An exposed strand lined with acidic side chains, next to a set of greasy helical surfaces, posed a mixed chemical problem: a binder had to satisfy backbone hydrogen bonds, accommodate negative charge and cover hydrocarbon all at once. The site belonged to a DUF1795 domain-containing protein from Verrucomicrobiota, and the candidate was a 63-residue minibinder. Nothing was measured at the bench; all structures and binding outcomes were computed.

Target sequence: MKLKALIALLLAAATSMAADPRQTVLQTEESDIVPIHWPQTPRPALGAMEYRTTFDGISVPMLLLQLDKLSFELSKRKSLKIRKSSSPRYSGELSDERIPGVSIGLSIFNQGEFLEDLSDQSWESYKAGLMIDKPGIEIVFENSNIESPATPYVFGQTFRQIAYEQVTANMTIKRREIFAKVGDRLLVITMSGTKDSIDQNWSSSEQLISEMSLK

Starting binder: SRRRLVTLRLRLGSGVSREEAEALYPAQYAIVEDFASKNGDSFSITLESDDDSYYINFAIVFS

Here is the predicted structure of the unmutated complex.
């Protein structure tokens, strides 16, 4: 079984190596893994408070988001909407006319509730759980700054990012998840929508997230 | 419960664009999906990026 699986993966890699010899197999691994699943415990409700501040002599409406013991600040745009989540996975949801069709879910986890860290082992355990929990899902993208922490849109935090798709009868649903350790807590930012909406608003969603400042 | 995991990580050439990397997916999917479905296993084929390169990560999680 495991040898045949490795052969299948090598064959898949070979399709791209035959087309472009510059490609390199970095590693192959076989291991035992304990899947990590998204917790069933409902997330604490998102708090939101509006206030005003002065910027260059102009009164600017601001929004303070309270996610358990973490706070985030951003400009309160008219187009930005905050709502209770219908899902226990999220503390709250954001939407904005700048990212039509994309819903942003915010979740916070205490130490020990979900991923302990963003190590390779923890991340592989999460992906294994995801593949088991969502049969037929396709994980199509990953990104991280673990070795090169240069992406400012995640508050300068170390992060891992994943996107996955699920084909339904009528459309492809897509999620893009950003996992960041903030102190001893795990922040997860989830962008949800159709594949088209997520892909069309990929950069704009990053820009919206980059407007948030950790307080 | 404990599962077995087989992975392979492929680094693409420095001149490969995101679009070129994404174009590889249908052929790779056909091979991996054919294997996984015959065995009732879960799988993924993931495009990954860092500042320098694109990577394709393959995984099979045995049922």
């Amino acid at each position: 079984m495991k040898l045949k699986a490795l052969i299948a993966l090598l064959l898949a890699a070979a399709t791209s190596m035959a087309a472009d010899p510059r490609q390199t197999v970095l590693q192959t691994e076989e291991s035992d893994i304990v899947p990590i699943h998204w917790p069933q415990t409902p997330r604490p409700a998102l708090g939101a408070m509006e206030y005003r501040t002065t910027f260059d002599g102009i009164s600017v409406p601001m929004l303070l988001l309270q996610l358990d013991k973490l706070s985030f600040e951003l400009s309160k745009r008219k187009s930005l909407k905050i709502r209770k989540s219908s899902s226990p996975r999220y503390s709250g949801e954001l939407s904005d006319e700048r990212i039509p069709g994309v819903s942003i879910g915010l979740s916070i986890f205490n130490q020990g509730e979900f991923l302990e860290d963003l190590s390779d082992q923890s991340w592989e355990s999460y992906k294994a759980g995801l593949m088991i929990d969502k049969p037929g899902i396709e994980i199509v993208f990953e990104n991280s700054n673990i070795e090169s922490p240069a992406t400012p849109y995640v508050f300068g935090q170390t992060f891992r990012q994943i996107a996955y798709e699920q084909v339904t009868a009528n459309m492809t649903i897509k999620r893009r998840e950003i996992f960041a350790k903030v102190g001893d807590r795990l922040l997860v930012i989830t962008m949800s929508g159709t594949k088209d909406s997520i892909d069309q608003n990929w950069s704009s969603s990053e820009q919206l997230i980059s407007e948030m400042s950790l307080k | 419960s404990r599962r077995r995991l087989v992975t392979l990580r492929l680094r693409l050439g420095s001149g490969v664009s995101r679009e070129e990397a994404e174009a590889l997916y249908p052929a790779q999917y056909a091979i991996v999906e054919d294997f996984a479905s015959k065995n009732g296993d879960s799988f993924s084929i993931t495009l990954e990026s860092d500042d320098d390169s694109y990577y394709i990560n393959f995984a099979i999680v045995f049922s």

In the starting model, the binder's first strand paired with the target's along Q27 to I33. Its helix lay against the target's N-terminal helix, and its other strands faced the region around target M131. Each variant was built on the best design so far, the incumbent, and compared with it. All swaps were in the binder.

The first variant combined R11L and V61K. Binder R11 had made a backbone hydrogen bond with target T24, and V61 had rested on target A128, M131 and I132. Predicted binding was reduced. No reliable pose emerged, but lysine's charge probably suited that nonpolar patch poorly, whereas leucine could in principle have kept a backbone bond.

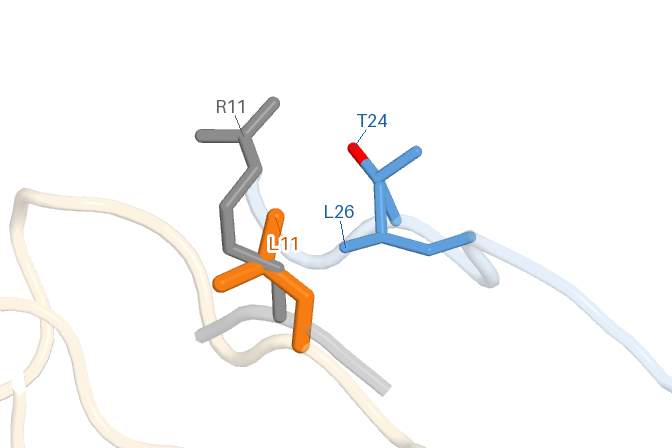
R11L near target T24 and L26, overlaid on the earlier pose, with the old side chain gray, the new one orange and target residues blue. These views use one predicted model apiece and draw its polar contacts as dashes; the text goes by what most predictions agree on, which may be fewer bonds.

R4E and L8I came next. R4 had formed a salt bridge with target E30, and L8 had touched target L9, L10, A13 and T28. The variant was predicted to bind worse and could not be placed with confidence. Glutamate may have repelled the acidic strand, or the branching of isoleucine may have fitted badly.

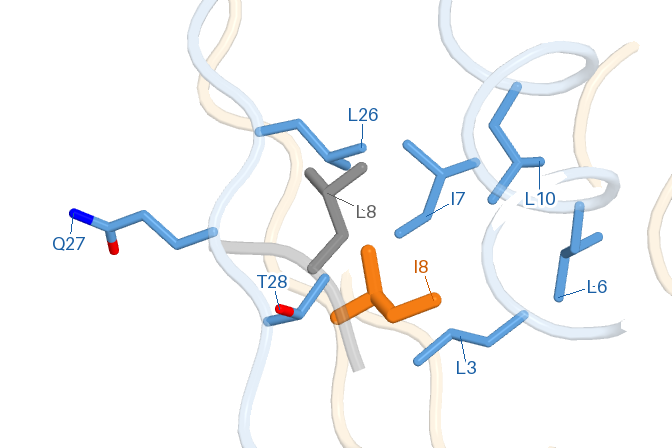
L8I among target L3, L6, I7, L10 and T28.

I31V and I45V each removed one carbon, from a helix residue against target A12 and a strand residue that grazed target I139. Predicted binding was essentially unchanged, so the starting design stayed. V31 now lay on target L9 and L10, while V45 remained peripheral. Gains and losses elsewhere along the target helix may have cancelled.

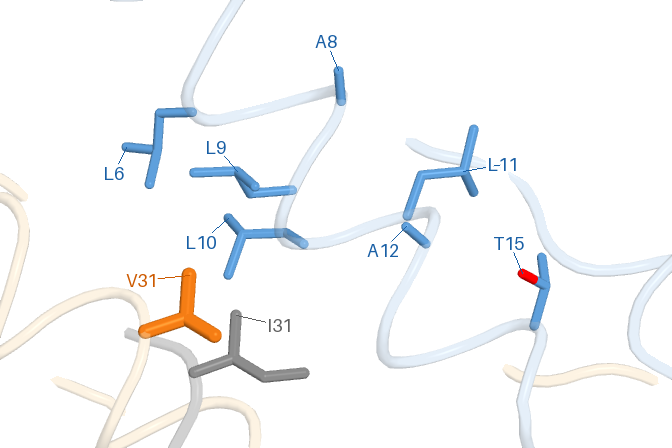
I31V beside target L9, L10 and A12.

S14Y and S44M replaced two serines, the first without a steady partner and the second against target M131. This variant was predicted to bind far better and became the incumbent. M44 spanned target M131 and I139, Y14 only brushed target D20, and binder V6 and L10 gained packing on target L3 and A14. A flexible, nonpolar side chain reaching across a hydrophobic patch seemed the likelier explanation, though neither swap was tested alone.

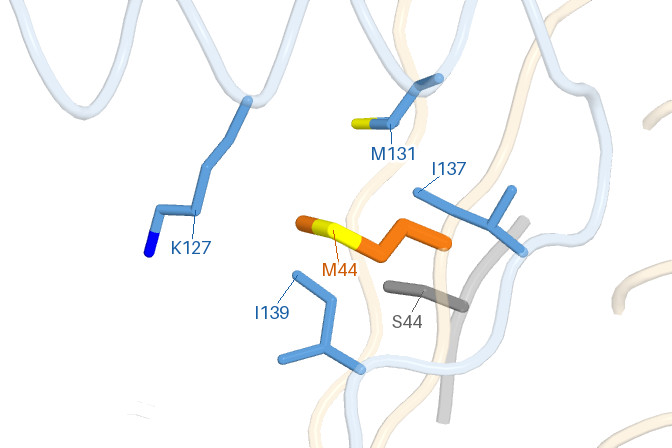
S44M with target K127, M131, I137 and I139.

In this incumbent, I31 lay on target L9 and L10, and S42 on target M131 and I132. Swapping them together, as I31R and S42F, was predicted to impair binding severely. With no trustworthy pose, the cause could only be guessed: a charge among leucines, or a ring too bulky for the space around serine.

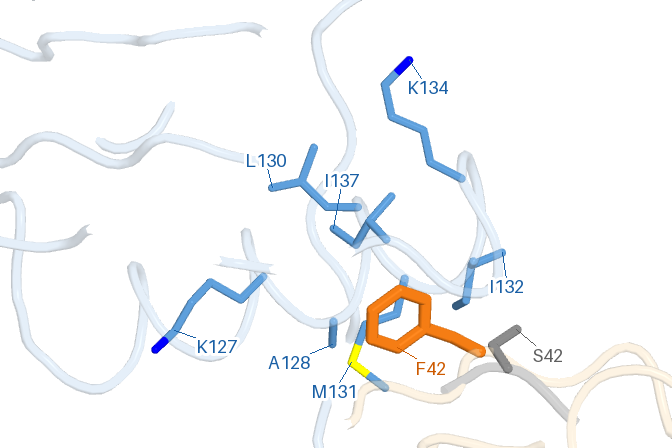
S42F overlaid on the earlier pose, near target A128, M131 and I132.

R2F and L12F put aromatic rings into two loops. R2 had formed a salt bridge with target D32, while L12 had only skimmed target A14, Q23 and T24. The result was a far poorer predicted binder. F2 lay against target D32 and V34 and F12 against target A14, but the salt bridge was gone, as was a hydrogen bond from binder R11 to target Q23. The added packing apparently did not repay those losses.

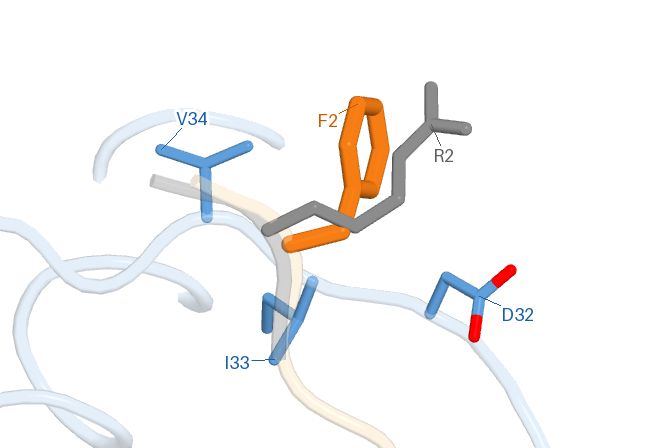
R2F beside target D32, I33 and V34.

Another variant carried F35Y and M44R. F35 had covered target M1, K2, L3 and L6, and M44 had bridged target M131 and I139. It underperformed in silico. Y35 no longer touched target L3. R44 found a salt bridge with target E124, but gave up I139 and came close to the like charge of target K127. Repulsion and lost hydrophobic contact plausibly outweighed the new ion pair.

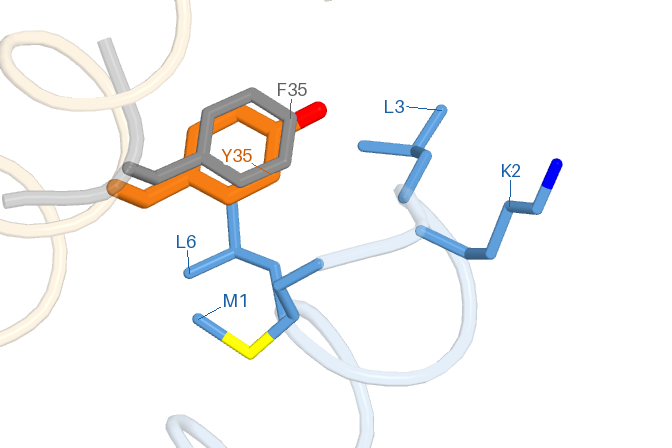
F35Y with target M1, K2, L3 and L6.

F58Y and A59W changed neighbours on the third strand, which had touched target L10 and M131 respectively. Predicted binding was improved, and both swaps were carried forward. Each new residue kept the same partner, and binder M44 added contact with target E138, although some contacts elsewhere lapsed. Tryptophan may have covered the target methionine more fully than alanine could, but its share could not be separated from the tyrosine's.

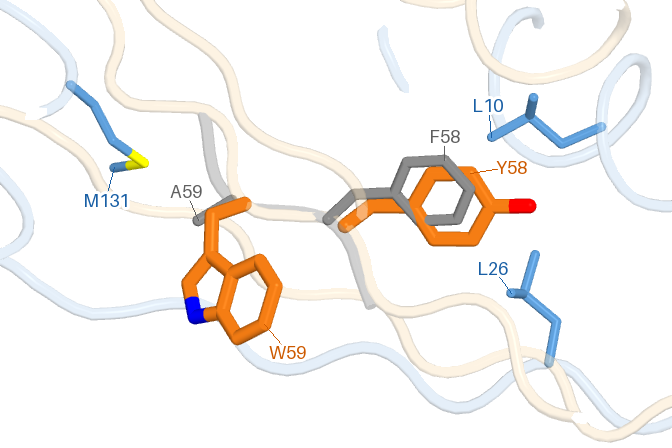
F58Y and A59W with target L10, L26 and M131.

T7R and G13P altered two residues that had bonded through their backbones, T7 to target E29 and G13 to target T24. The variant was predicted to bind far worse. R7 kept its backbone bond and added a salt bridge with target E29. P13 rested on target A18 and Q23 without glycine's hydrogen bond, and the binder helix lost some packing. Proline, which has no amide hydrogen and little backbone freedom, may have distorted the loop.

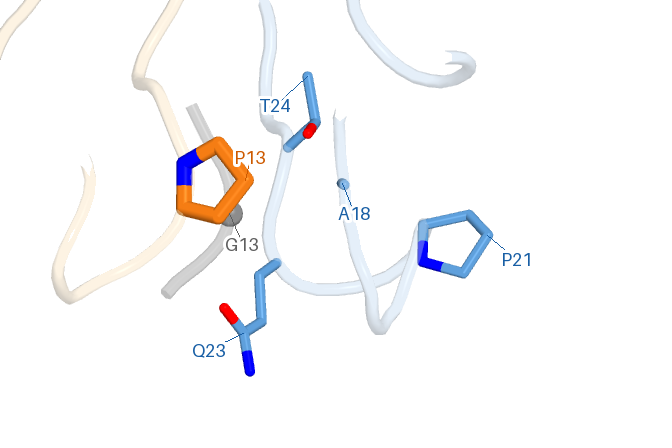
G13P near target A18, P21, Q23 and T24.

L10F was paired with E20Y. Binder L10 had sat against target A14 and L26, and E20 against target M17. Predicted binding was sharply reduced. F10 moved onto target L10, L11 and V25, while Y20 touched target M17 and A18 and hydrogen-bonded to the backbone of A14. Binder G13 lost its bond to target T24, suggesting that the larger rings had displaced the nearby loop.

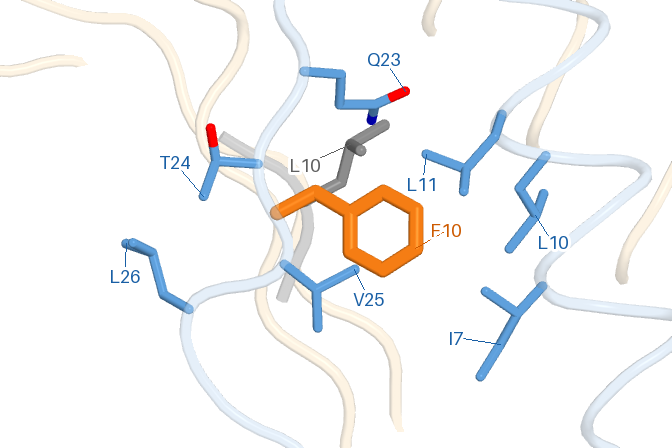
L10F among target L10, L11, V25 and L26.

L12F returned, this time with I31A. L12 had been at the fringe of target A14, Q23 and T24, and I31 had leaned on target L9 and L10. The pair was predicted to impair binding. F12 made only glancing contact, and A31 scarcely reached the leucines, so a thinner hydrophobic contact between the helices was a reasonable suspect.

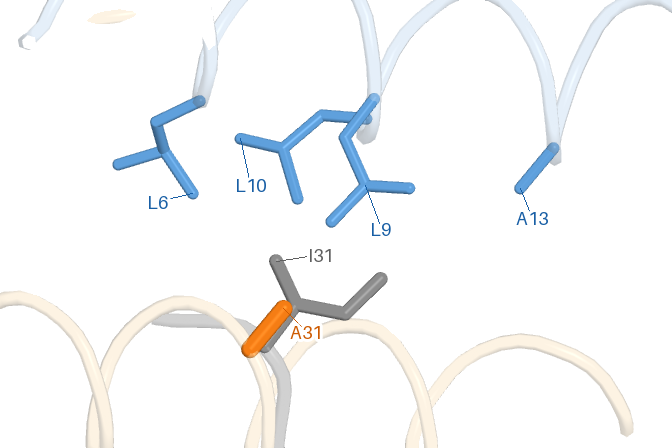
I31A facing target L6, L9, L10 and A13.

E20V and I31V placed valines in the helix, where E20 had met target M17 and I31 the same two leucines. This was a poorer predicted binder than the incumbent. V31 kept both partners, but V20 hardly reached target M17, and the bond from binder G13 to target T24 disappeared. Since I31V had been tolerated in an earlier pairing, suspicion leaned toward E20V, though the background had changed.

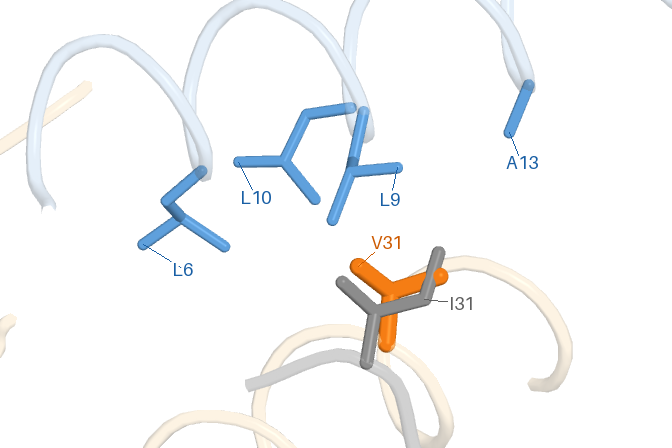
I31V with target L6, L9, L10 and A13.

S1G and L5M followed. S1 had hovered at the edge of target I33 to P35, while L5 had paired with the backbone of target S31 and touched I33. Predicted binding stayed about level, and the incumbent was retained. G1 and M5 reproduced the old contacts, consistent with a loosely held terminus and a strand position that accepted either nonpolar chain.

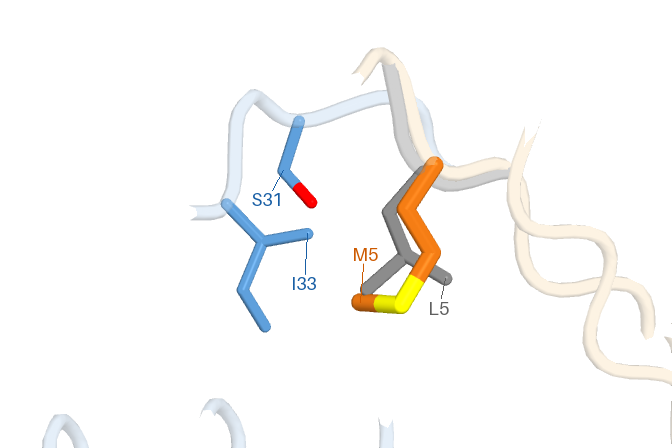
L5M beside target S31 and I33.

R2N and E20W replaced charged residues that had lain against target D32 and M17 respectively. The variant underperformed heavily in silico. N2 stayed by target D32 and W20 covered target M17 and A18, but farther off, binder M44 lost target E138 and V61 lost target I132. Removing a positive charge beside the aspartate may have mattered, although the local contacts did not explain so large a drop.

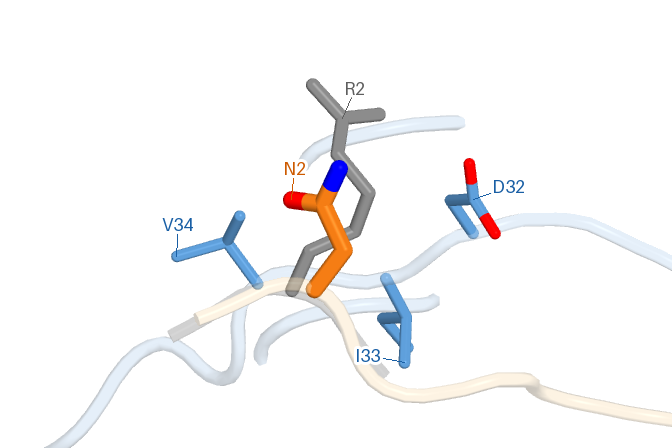
R2N next to target D32, I33 and V34.

R3H was combined with A21S. R3 had paired with the backbone of target I33 and rested on P35, and A21 had grazed target M17. The variant was predicted to bind worse. H3 preserved both interactions, and S21 had no steady partner. The contacts offered little explanation; reduced positive charge or serine's weaker preference for a helix were possibilities.

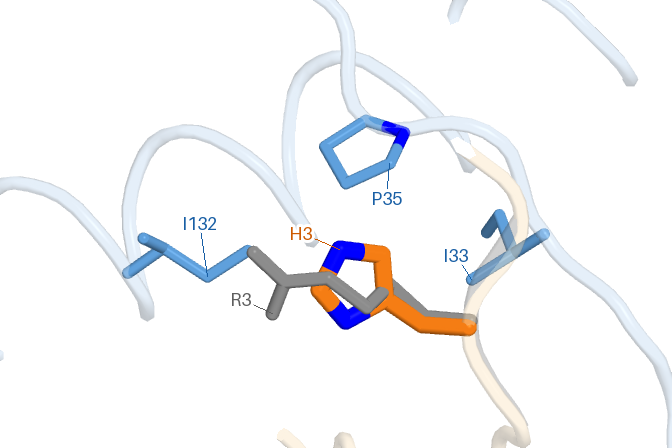
R3H with target I33, P35 and I132.

R3A and L8E both fell on the first strand, where R3 had engaged target I33 and P35, and L8 had by now settled against target I7 and T28. Predicted binding was greatly reduced, and the model found no dependable arrangement. Glutamate probably paid a high price for entering a largely nonpolar site near an acidic strand, and alanine offered less surface to the target proline.

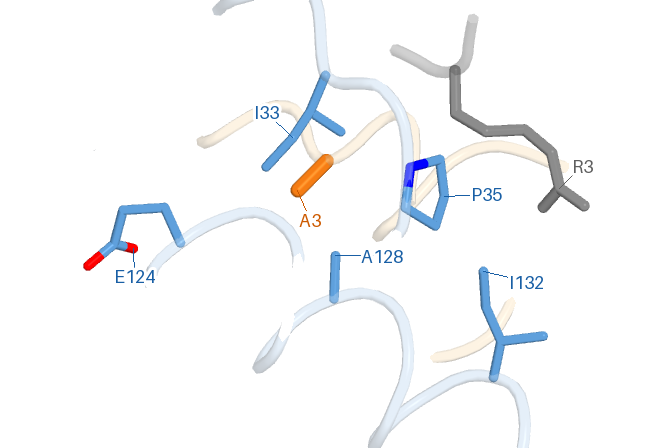
R3A overlaid on the earlier pose, near target I33, P35 and I132.

V6K and V16F exchanged a valine against target L3 and E30 and another in light contact with target M17 and A18. The outcome was a much poorer predicted binder, in a shifted pose. K6 formed a salt bridge with target D32, F16 found no steady contact, and binder L5 replaced R3 as the backbone partner of target I33. The strand had slipped in register, perhaps drawn along by the new ion pair.

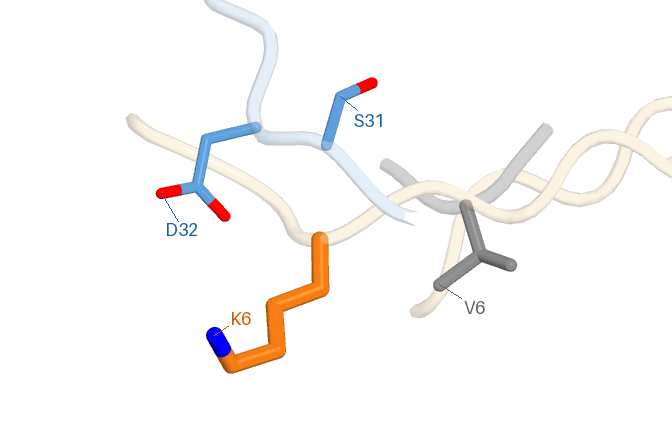
V6K near target S31 and D32, with the old binder overlaid on the new pose.

Y14F and V61S removed a hydroxyl at one site and introduced one at another. Y14 had only brushed target R22 and Q23, whereas V61 had nestled against target A128, M131 and I132. The swaps were predicted to impair binding greatly, leaving no credible pose. As in the variant containing V61K, a polar residue facing that hydrophobic patch was the likelier cause, though a role for the tyrosine hydroxyl was not excluded.

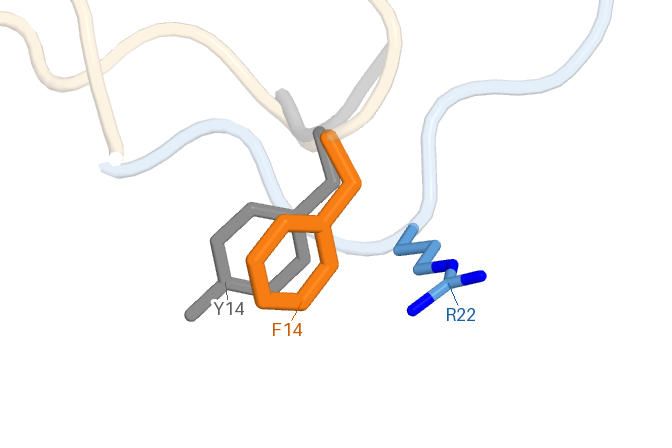
Y14F overlaid on the earlier pose, beside target R22.

The best design overall was therefore the incumbent carrying S14Y, S44M, F58Y and A59W. It was predicted to bind far better than the start, and its interface was modelled with confidence.

Final binder: SRRRLVTLRLRLGYGVSREEAEALYPAQYAIVEDFASKNGDSFMITLESDDDSYYINYWIVFS

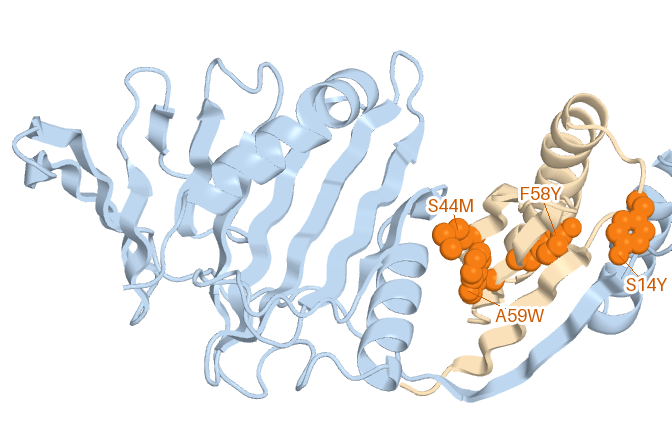
The whole final complex, with the target pale blue, the binder pale orange and the side chains that differ from the start as orange spheres.

The predictions favored a binder whose first strand stayed in register, with positions 3, 5, 7, 9 and 11 bonded to the backbone of target I33, S31, E29, Q27 and V25, and glycine at 13 reaching target T24. Arginines at binder positions 2 to 4 suited the acidic stretch. Aliphatic residues at 6, 8, 10 and 31, with aromatics at 35 and 58, covered the target's N-terminal helix. Around target M131, the preferred set was a small residue at 42, methionine at 44, tryptophan at 59 and valine at 61.

Because swaps came in pairs, these individual preferences remained inferences. The predictions argued against polar or charged residues at binder positions 8, 31, 44 and 61, proline at 13, rings at 10, 12 and 42, and replacing E20 with a nonpolar or aromatic side chain. Every variant that added a salt bridge was predicted to bind worse, while both predicted gains included a larger hydrophobic side chain against target M131 and left the pairing strand's sequence alone.